User: The target is a bacterial YCII-related domain-containing protein: MFFVTLKYSEQRDKAGQFMDGHKEWLKRGFDDGVFLMAGSLQPDLGGGIMAHNTALAELQKRMNEDPFVANNVVAADILEIAPAKMDARLAFLSEDGA
The starting binder is an antibody Fv: VH: DVQLQESGPSLVKPSQTLSLTCSVTGDSIRSGSWSWIRKFPGNRLEYMGYVNIKGGAYYNPSLKSRISITRDTSKNQYYLDLNSVTTEDTATYYCANSSLQYWGQGTLVTVSA VL: DIVLTQSPATLSVTPGNSVSLSCRASQSISRGVHWYQQKSHESPRLLIKAASFLMSGIPSRFSGSGSGTDFTLSINSVETEDFGMYFCQQAYEEPETFGGGTKLEIK

Co-folded model of the target and the binder:
Amino acid sequence: MFFVTLKYSEQRDKAGQFMDGHKEWLKRGFDDGVFLMAGSLQPDLGGGIMAHNTALAELQKRMNEDPFVANNVVAADILEIAPAKMDARLAFLSEDGA
Amino acid sequence: DVQLQESGPSLVKPSQTLSLTCSVTGDSIRSGSWSWIRKFPGNRLEYMGYVNIKGGAYYNPSLKSRISITRDTSKNQYYLDLNSVTTEDTATYYCANSSLQYWGQGTLVTVSA
Amino acid sequence: DIVLTQSPATLSVTPGNSVSLSCRASQSISRGVHWYQQKSHESPRLLIKAASFLMSGIPSRFSGSGSGTDFTLSINSVETEDFGMYFCQQAYEEPETFGGGTKLEIK
């Protein structure tokens, strides 16, 4: 699984211009079964995304399709986590979801 | 539904440029990345590269000096140019979306004198 | 480049029997493998992504497992429509690469 940080970058002030495209991109990530959660990095540091069902280079391509990333509103950093322990409510993140 | 269709010549002479077009319907190519893949005789697949949402391209290093991938968002098309072809470039060429979920039907290109 | 080695190259099976196809990576790719089916004169069809996620519309007799370097595609009770080529593909590291394929054929 992956954690992605979307930290504010050089063109942060253009967020309004690209917001509709960003929301459409975000929806595709959830519809494709890749995104599990999206939210704000506190305190006011940008966005965060939890992702699975993808591969690292493929996820990087997906992040580059975000209008916020493409236009330097945010910068994406991907952290890969191999789950070792998890709550039963998250069992679906394991190989067979058992 | 997203549909992709390859078009171009089926025969190209050695040393010439192989040029293919992918026409996309059911989605705008502006909002995603778009790939080219080829399958050689003997069933070997090679990922060739892609064009991104800014019109920039990423190429397999094995093809870097010979390949160009471009797009025209007004026509909803993207293109493959492969320079200086040899008989070893004979393959079926596919266009596909970035996640390789949606594929064109493929077009066989033969490189022969 | 990450090399994917598929085995066996050809697998002969009687319909109704179950099979497993192997894909081995030259380095760890976590769960970054996808599986495709290609029948004669057709385009590749994505079956499974990220080692084990079954794509919508793919029959539940298909399943995937593995992580790191060893990956398996399993077909429980092979049907006649399942014969064809099967490829694994890694999207963990550029350039993306494909395995050499396994031909599933009728015994």
């Amino acid at each position: 699984m992956f954690f992605v940080t979307l930290k504010y970058s050089e063109q942060r002030d253009k967020a309004g211009q690209f917001m509709d495209g960003h929301k459409e991109w975000l929806k595709r990530g959830f519809d494709d079964g890749v995104f599990l959660m999206a939210g704000s990095l506190q305190p006011d540091l940008g966005g965060g995304i939890m992702a699975h069902n993808t591969a690292l280079a493929e996820l990087q391509k997906r992040m580059n399709e975000d209008p916020f990333v493409a236009n330097n509103v945010v910068a994406a950093d991907i952290l890969e986590i191999a789950p070792a322990k998890m709550d039963a409510r998250l069992a679906f993140l394991s190989e067979d979801g058992a | 539904d997203v549909q992709l269709q390859e078009s171009g010549p089926s025969l190209v002479k050695p040393s010439q440029t192989l040029s293919l077009t992918c026409s996309v319907t059911g989605d705008s190519i502006r909002s995603g990345s778009w790939s080219w893949i080829r399958k050689f005789p003997g069933n070997r697949l090679e990922y060739m590269g892609y064009v991104n949402i800014k019109g920039g391209a990423y190429y397999n290093p094995s093809l870097k000096s010979r390949i160009s991938i471009t797009r025209d968002t007004s026509k909803n098309q993207y293109y493959l140019d492969l320079n200086s072809v040899t008989t070893e470039d004979t393959a079926t060429y596919y266009c596909a979306n970035s996640s390789l979920q949606y594929w064109g039907q493929g077009t066989l290109v033969t490189v022969s004198a | 480049d990450i090399v994917l080695t598929q085995s066996p190259a050809t697998l002969s099976v009687t319909p109704g029997n179950s099979v497993s196809l192997s894909c081995r990576a030259s380095q760890s790719i976590s769960r970054g493998v996808h599986w495709y089916q290609q029948k004669s004169h057709e385009s590749p069809r994505l079956l499974i992504k990220a080692a084990s996620f079954l794509m919508s519309g793919i029959p539940s007799r298909f399943s995937g497992s593995g992580s790191g370097t060893d990956f398996t595609l399993s077909i429980n009770s092979v049907e006649t429509e399942d014969f064809g080529m099967y490829f694994c593909q890694q999207a963990y590291e550029e350039p993306e690469t494909f395995g050499g394929g396994t031909k599933l054929e009728i015994k």
Where do they meet?

Expert: Mainly on a helical stretch of the target carrying A57, E58, K61 and E65, with R28, D32, N53, A70 and E80 around it. Binder residues are always marked heavy or light, and unmarked ones are the target's. Numbering is sequential along each chain, not by an antibody scheme. All structures and binding changes here are predictions, not measurements. Each step is compared with the template, the best design so far.

User: Heavy S31 in CDR-H1 makes a backbone hydrogen bond to R28, and light R31 in CDR-L1 grazes E95. Rate heavy S31→T with light R31→Y as positive, negative or null for affinity.

Expert: Strongly negative, by prediction, so the template stays. The variant cannot be placed reliably on the target, leaving no contacts to explain the loss or single out either swap.

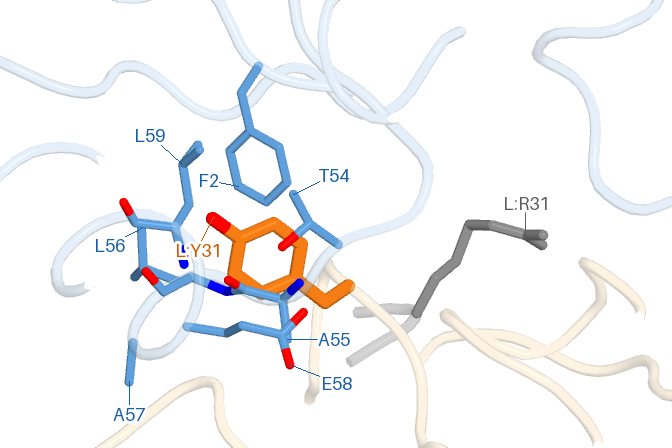
Light R31→Y, overlaid on the template's pose, with the old side chain gray, the new one orange and target residues including A55, L56 and A57 blue. The close-ups each come from a single predicted structure, whose polar contacts are dashed; the text counts only contacts that most of the models share.

User: Heavy K54 in CDR-H2 rests on A70 and hydrogen-bonds to its backbone, while light G32 in CDR-L1 just reaches A55. Does heavy K54→T with light G32→D enhance affinity?

Expert: No, predicted affinity is greatly diminished, and neither is kept. No dependable pose emerges. Shortening the lysine or crowding the glycine's position could each be responsible.

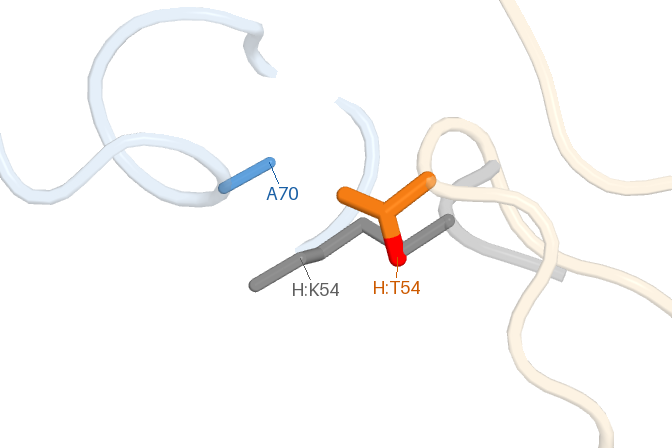
Heavy K54→T beside target A70.

User: Light Y92 in CDR-L3 lies against L56 and bonds to A57, backbone to backbone. Does light Y92→R, with heavy S31→N at the R28 contact, compromise binding?

Expert: No, it's a predicted improvement, and the pair becomes the template. Both backbone bonds survive, and light R92 trades the L56 contact for a salt bridge with E80. That charge pairing is a plausible reason, though the swaps are not tested apart.

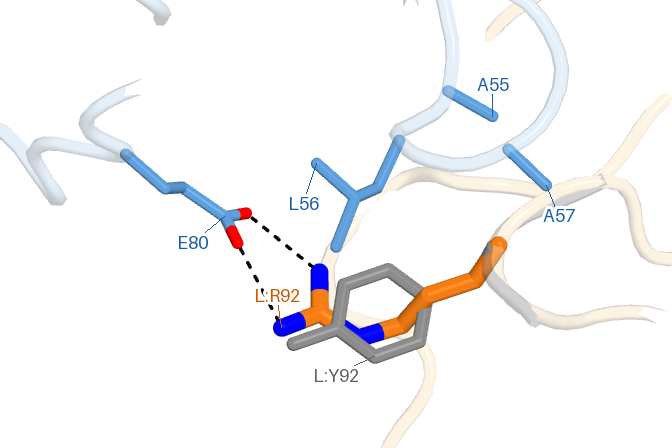
Light Y92→R with target A55, L56, A57 and E80.

User: Heavy Y50 in CDR-H2 leans on K61. True or false: heavy Y50→M would cost some binding.

Expert: False; modelled binding is retained, though with no gain the template keeps tyrosine. Methionine also lies against K61, which suggests that a flexible nonpolar chain can cover the lysine about as well as a ring.

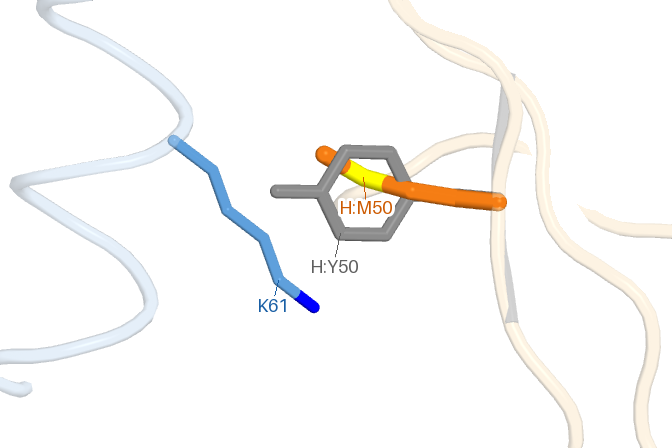
Heavy Y50→M beside target K61.

User: Heavy S33 in CDR-H1 hydrogen-bonds to E65 through both backbone and side chain, and heavy S99 in CDR-H3 brushes E58. Tell me what heavy S33→I with heavy S99→T does to affinity.

Expert: Raises it, in the prediction, and both join the template. Heavy I33 loses the hydroxyl's bond but keeps the backbone one and settles against K61 and E65, while heavy T99 now presses on E58. Lysine and glutamate have nonpolar stems beneath their charged tips, and covering these probably helps, though either swap could account for the gain.

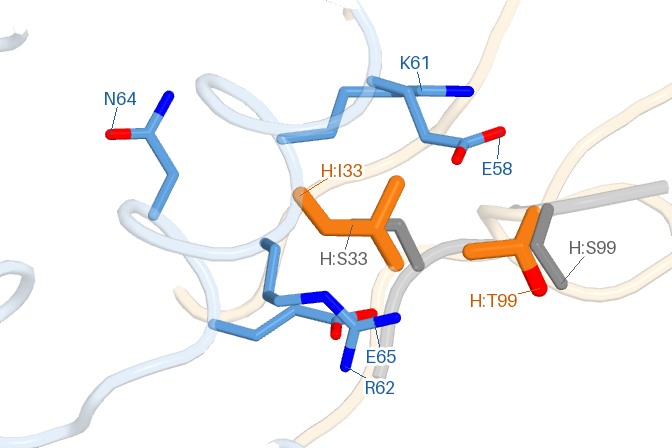
Heavy S33→I and heavy S99→T with target E58, K61, R62, N64 and E65.

User: Light K49, in the framework, hydrogen-bonds to the backbone of D32 but sits near R62, another positive charge. How would you rate light K49→D?

Expert: Negative, and by a wide computed margin, so lysine stays. The variant has no trustworthy pose. Aspartate is shorter and cannot donate a hydrogen bond, and it may be repelled by D32 and E58. That seems to outweigh any relief near R62.

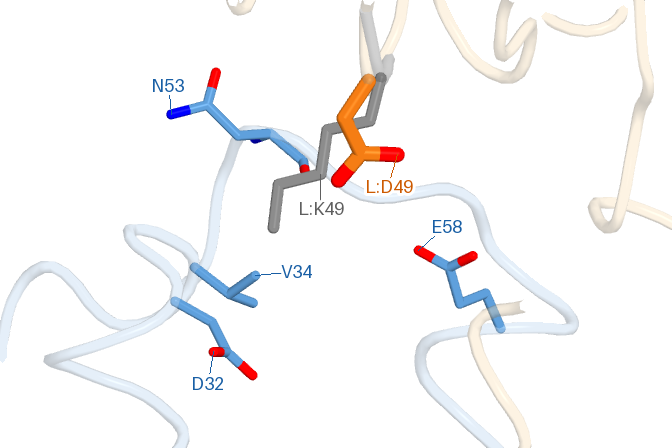
Light K49→D, overlaid on the template's pose, with target D32, V34, N53 and E58.

User: Heavy T99 presses on E58, and light A91 in CDR-L3 bonds through its backbone to those of A57 and E58. Does heavy T99→N with light A91→Q show enhanced affinity over the template?

Expert: No, expected affinity is diminished, and both are dropped. Light Q91 keeps the backbone bonds and adds contact with E58, but heavy N99 only skims D32, E58 and R62. Heavy Y47, in the framework, also loses its hydrogen bond to K61. One or both larger side chains may disturb the fit at the center of the site.

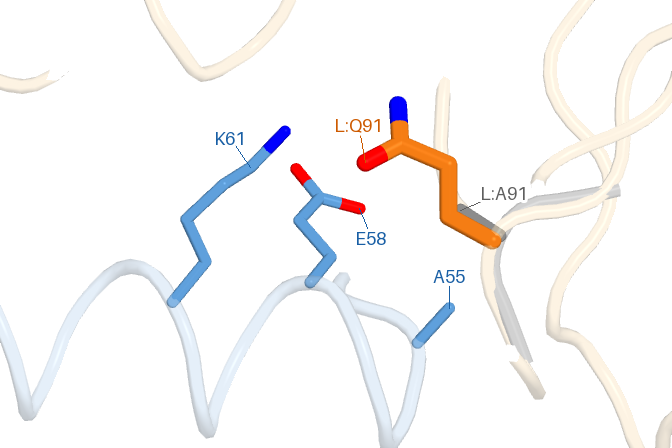
Light A91→Q with target A55, E58 and K61.

User: In the present template, heavy N31 only grazes R28 and E65, and light R31 forms a salt bridge with E95. Does heavy N31→L with light R31→E compromise binding?

Expert: No, it is predicted to match the template, which stays. Heavy L31 rests on P67, and light E31 has no lasting target contact. Either the salt bridge is worth little or the new nonpolar contact offsets its loss.

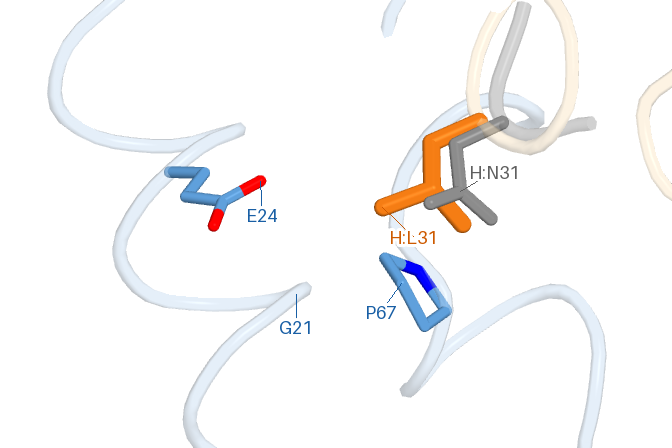
Heavy N31→L with target G21, E24 and P67.

User: Heavy G32 in CDR-H1 hardly reaches E65. True or false: heavy G32→H would cost the binder some of its binding.

Expert: False; it gains predicted binding and becomes the template. The histidine lies against R28, and the backbone bond from heavy N31 to R28 returns. A side chain here probably fills space that glycine leaves empty, and may steady the loop.

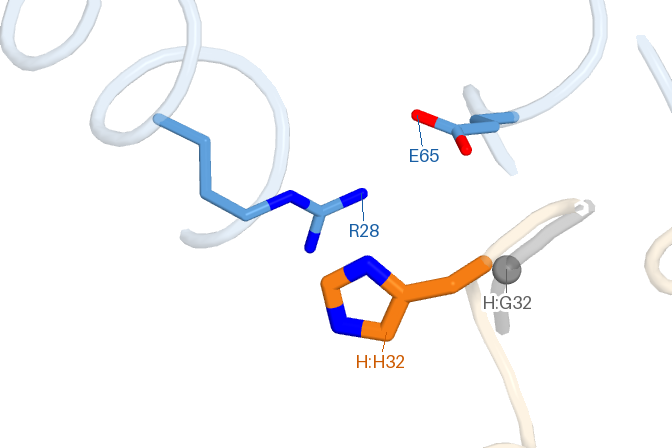
Heavy G32→H with target R28 and E65.

User: Heavy S98 in CDR-H3 hydrogen-bonds to E65 and, through its backbone, to K61. Light R92 holds A57 and E80. What does heavy S98→T with light R92→V do to affinity?

Expert: Lowers it, as computed, so neither is adopted. Heavy T98 keeps both bonds and fits more closely against K61 and E65, and light H34 gains packing against E58. Light V92 keeps the A57 backbone bond but cannot pair with E80. The missing salt bridge is the likelier cause, although the threonine cannot be cleared.

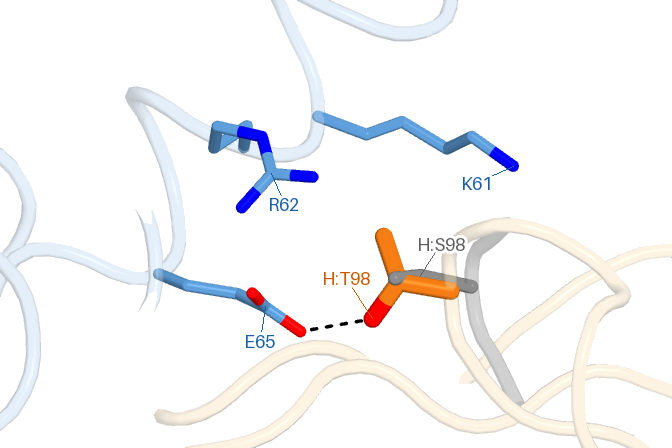
Heavy S98→T with target K61, R62 and E65.

User: Heavy I53 in CDR-H2 sits against E65 and A70. Rate heavy I53→F as positive, negative or null.

Expert: Negative, most likely, going by the prediction, and isoleucine stays. Phenylalanine keeps only the A70 contact, and heavy N31 loses its bond to R28. The broad, flat ring seems to fit less well than a compact branched chain, perhaps nudging the neighboring loop.

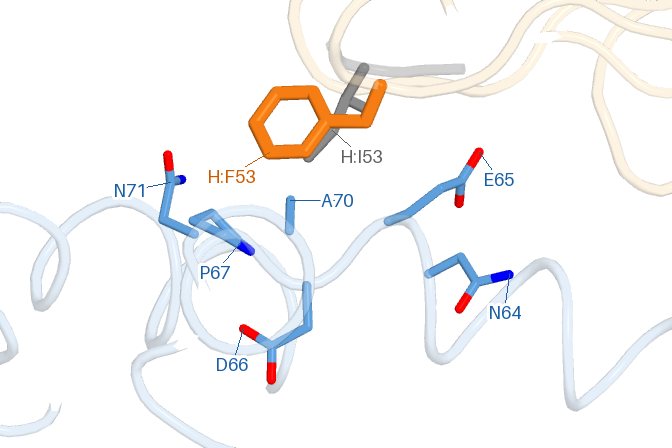
Heavy I53→F with target residues including E65, P67, A70 and N71.

User: Heavy H32 lies on R28, and heavy Y50 on K61. Is affinity enhanced by heavy H32→D with heavy Y50→E?

Expert: No, modelled affinity is sharply diminished, and the template stands. Heavy E50 does form a salt bridge with K61, but heavy D32 puts its negative charge close to E65. Among other shifts, heavy S98 loses its bond to K61 and heavy T99 its contact with E58. Repulsion and a disturbed center probably outweigh the new bridge, though the blame cannot be divided.

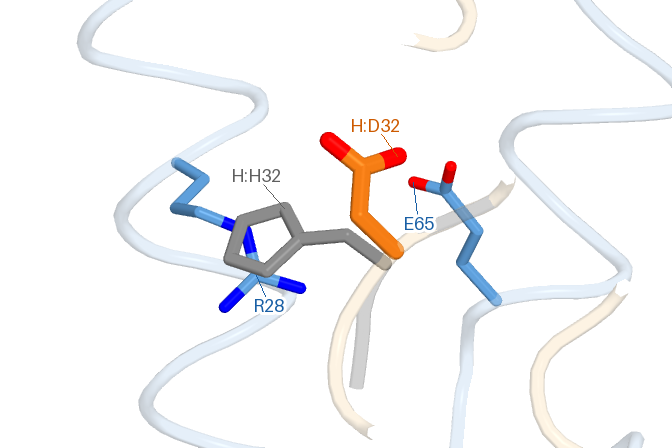
Heavy H32→D with target R28 and E65.

User: At that same R28 contact, does heavy H32→K compromise binding?

Expert: No, predicted binding matches the template's, and histidine is kept. Lysine also lies along R28, despite their like charges. Covering the arginine apparently matters more than having a ring.

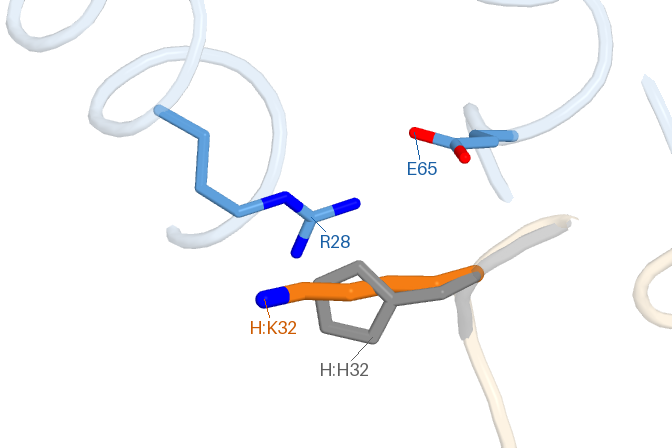
Heavy H32→K with target R28 and E65.

User: Light V33 in CDR-L1 makes no consistent target contact, and light F53 in CDR-L2 rests on N53. True or false: light V33→L with light F53→K would cost binding.

Expert: False; binding is expected to hold, and the template is unchanged. Light L33 stays out of the interface, light K53 still covers N53, and light R92 picks up contact with L56. The N53 contact does not appear to need an aromatic partner.

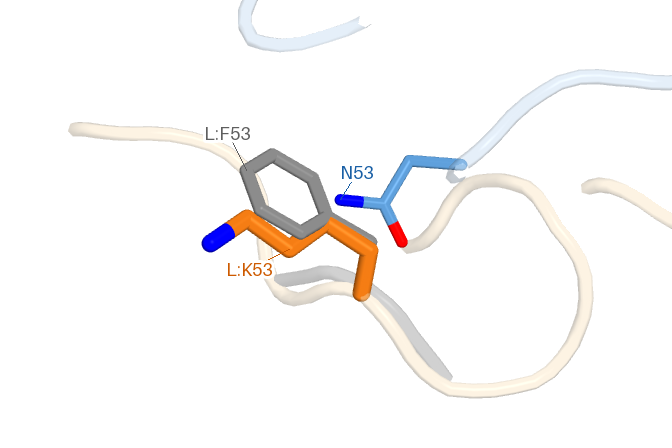
Light F53→K beside target N53.

User: Heavy I33 now covers K61, N64 and E65, with its backbone bond to E65. Heavy K54 rests on A70 and hydrogen-bonds to N71. Tell me what heavy I33→Y with heavy K54→L does to affinity.

Expert: Lowers it, by prediction, so both are set aside. Heavy Y33 keeps those contacts and adds a hydrogen bond to N64. Heavy L54 still touches A70 but gives up N71, and heavy Y47 loses its bond to K61. Tyrosine's bulk, the missing lysine amine, or both may cost more than the new bond returns.

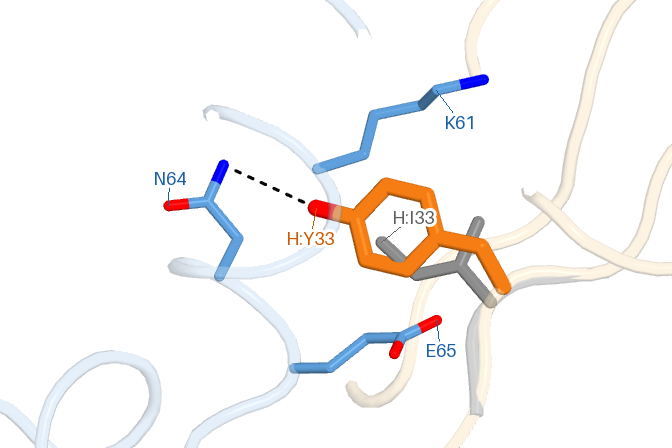
Heavy I33→Y with target K61, N64 and E65.

User: Light S52 in CDR-L2 brushes E95, D96 and G97. How does light S52→G rate for affinity?

Expert: Null, most likely, as modelled, and serine stays. Glycine only grazes G97. These glancing contacts near the end of the target's chain probably contribute little.

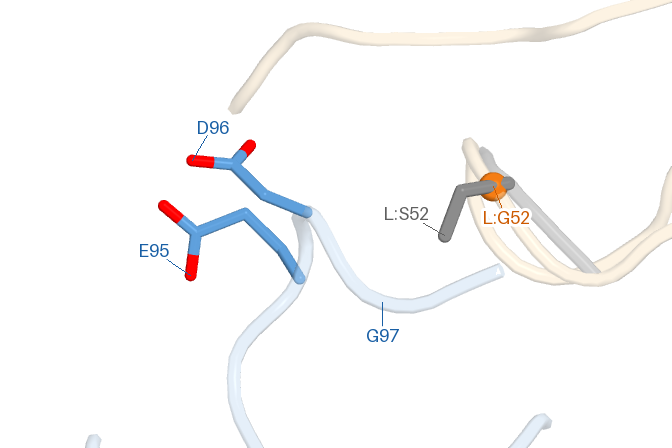
Light S52→G with target E95, D96 and G97.

User: Which design comes out best overall?

Expert: The one carrying heavy S31→N, heavy G32→H, heavy S33→I, heavy S99→T and light Y92→R. It is predicted to bind far better than the start, and its interface is modelled with confidence.
Its sequence is: VH: DVQLQESGPSLVKPSQTLSLTCSVTGDSIRNHIWSWIRKFPGNRLEYMGYVNIKGGAYYNPSLKSRISITRDTSKNQYYLDLNSVTTEDTATYYCANSTLQYWGQGTLVTVSA VL: DIVLTQSPATLSVTPGNSVSLSCRASQSISRGVHWYQQKSHESPRLLIKAASFLMSGIPSRFSGSGSGTDFTLSINSVETEDFGMYFCQQAREEPETFGGGTKLEIK

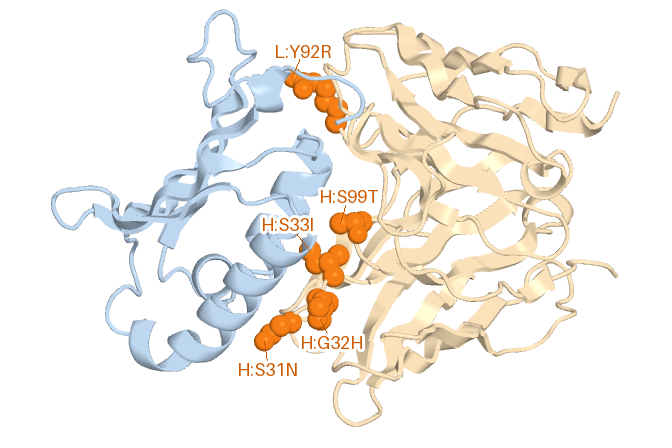
The whole final complex, with the target pale blue, the binder pale orange and side chains that differ from the start as orange spheres.

User: What does this target want from a binder?

Expert: The predictions favor pairing the charged tips of E58, K61 and E65 while covering their stems. Light H34 bonds to E58, heavy Y47 and light E96 to K61, and heavy S98 to both K61 and E65. The cover comes from branched heavy I33, heavy I53 and heavy T99, plus tyrosine or methionine at heavy 50. Backbone bonds from light 91 and 92 anchor the stretch at A57 and E58.

Around that center, they favor histidine or lysine at heavy 32 against R28, lysine at light 49 for the D32 backbone, and probably arginine at light 92 for E80. Light 52 and light 53 look more tolerant.

They disfavor aspartate at light 49, phenylalanine at heavy 53, and acids placed together at heavy 32 and 50. Tyrosine at heavy 33, larger amides at heavy 99 and light 91, and replacing heavy K54 are suspect, but only from paired swaps. The target's basic residues here have acidic neighbors, so a close fit that preserves existing hydrogen bonds is a safer predicted route than adding negative charge.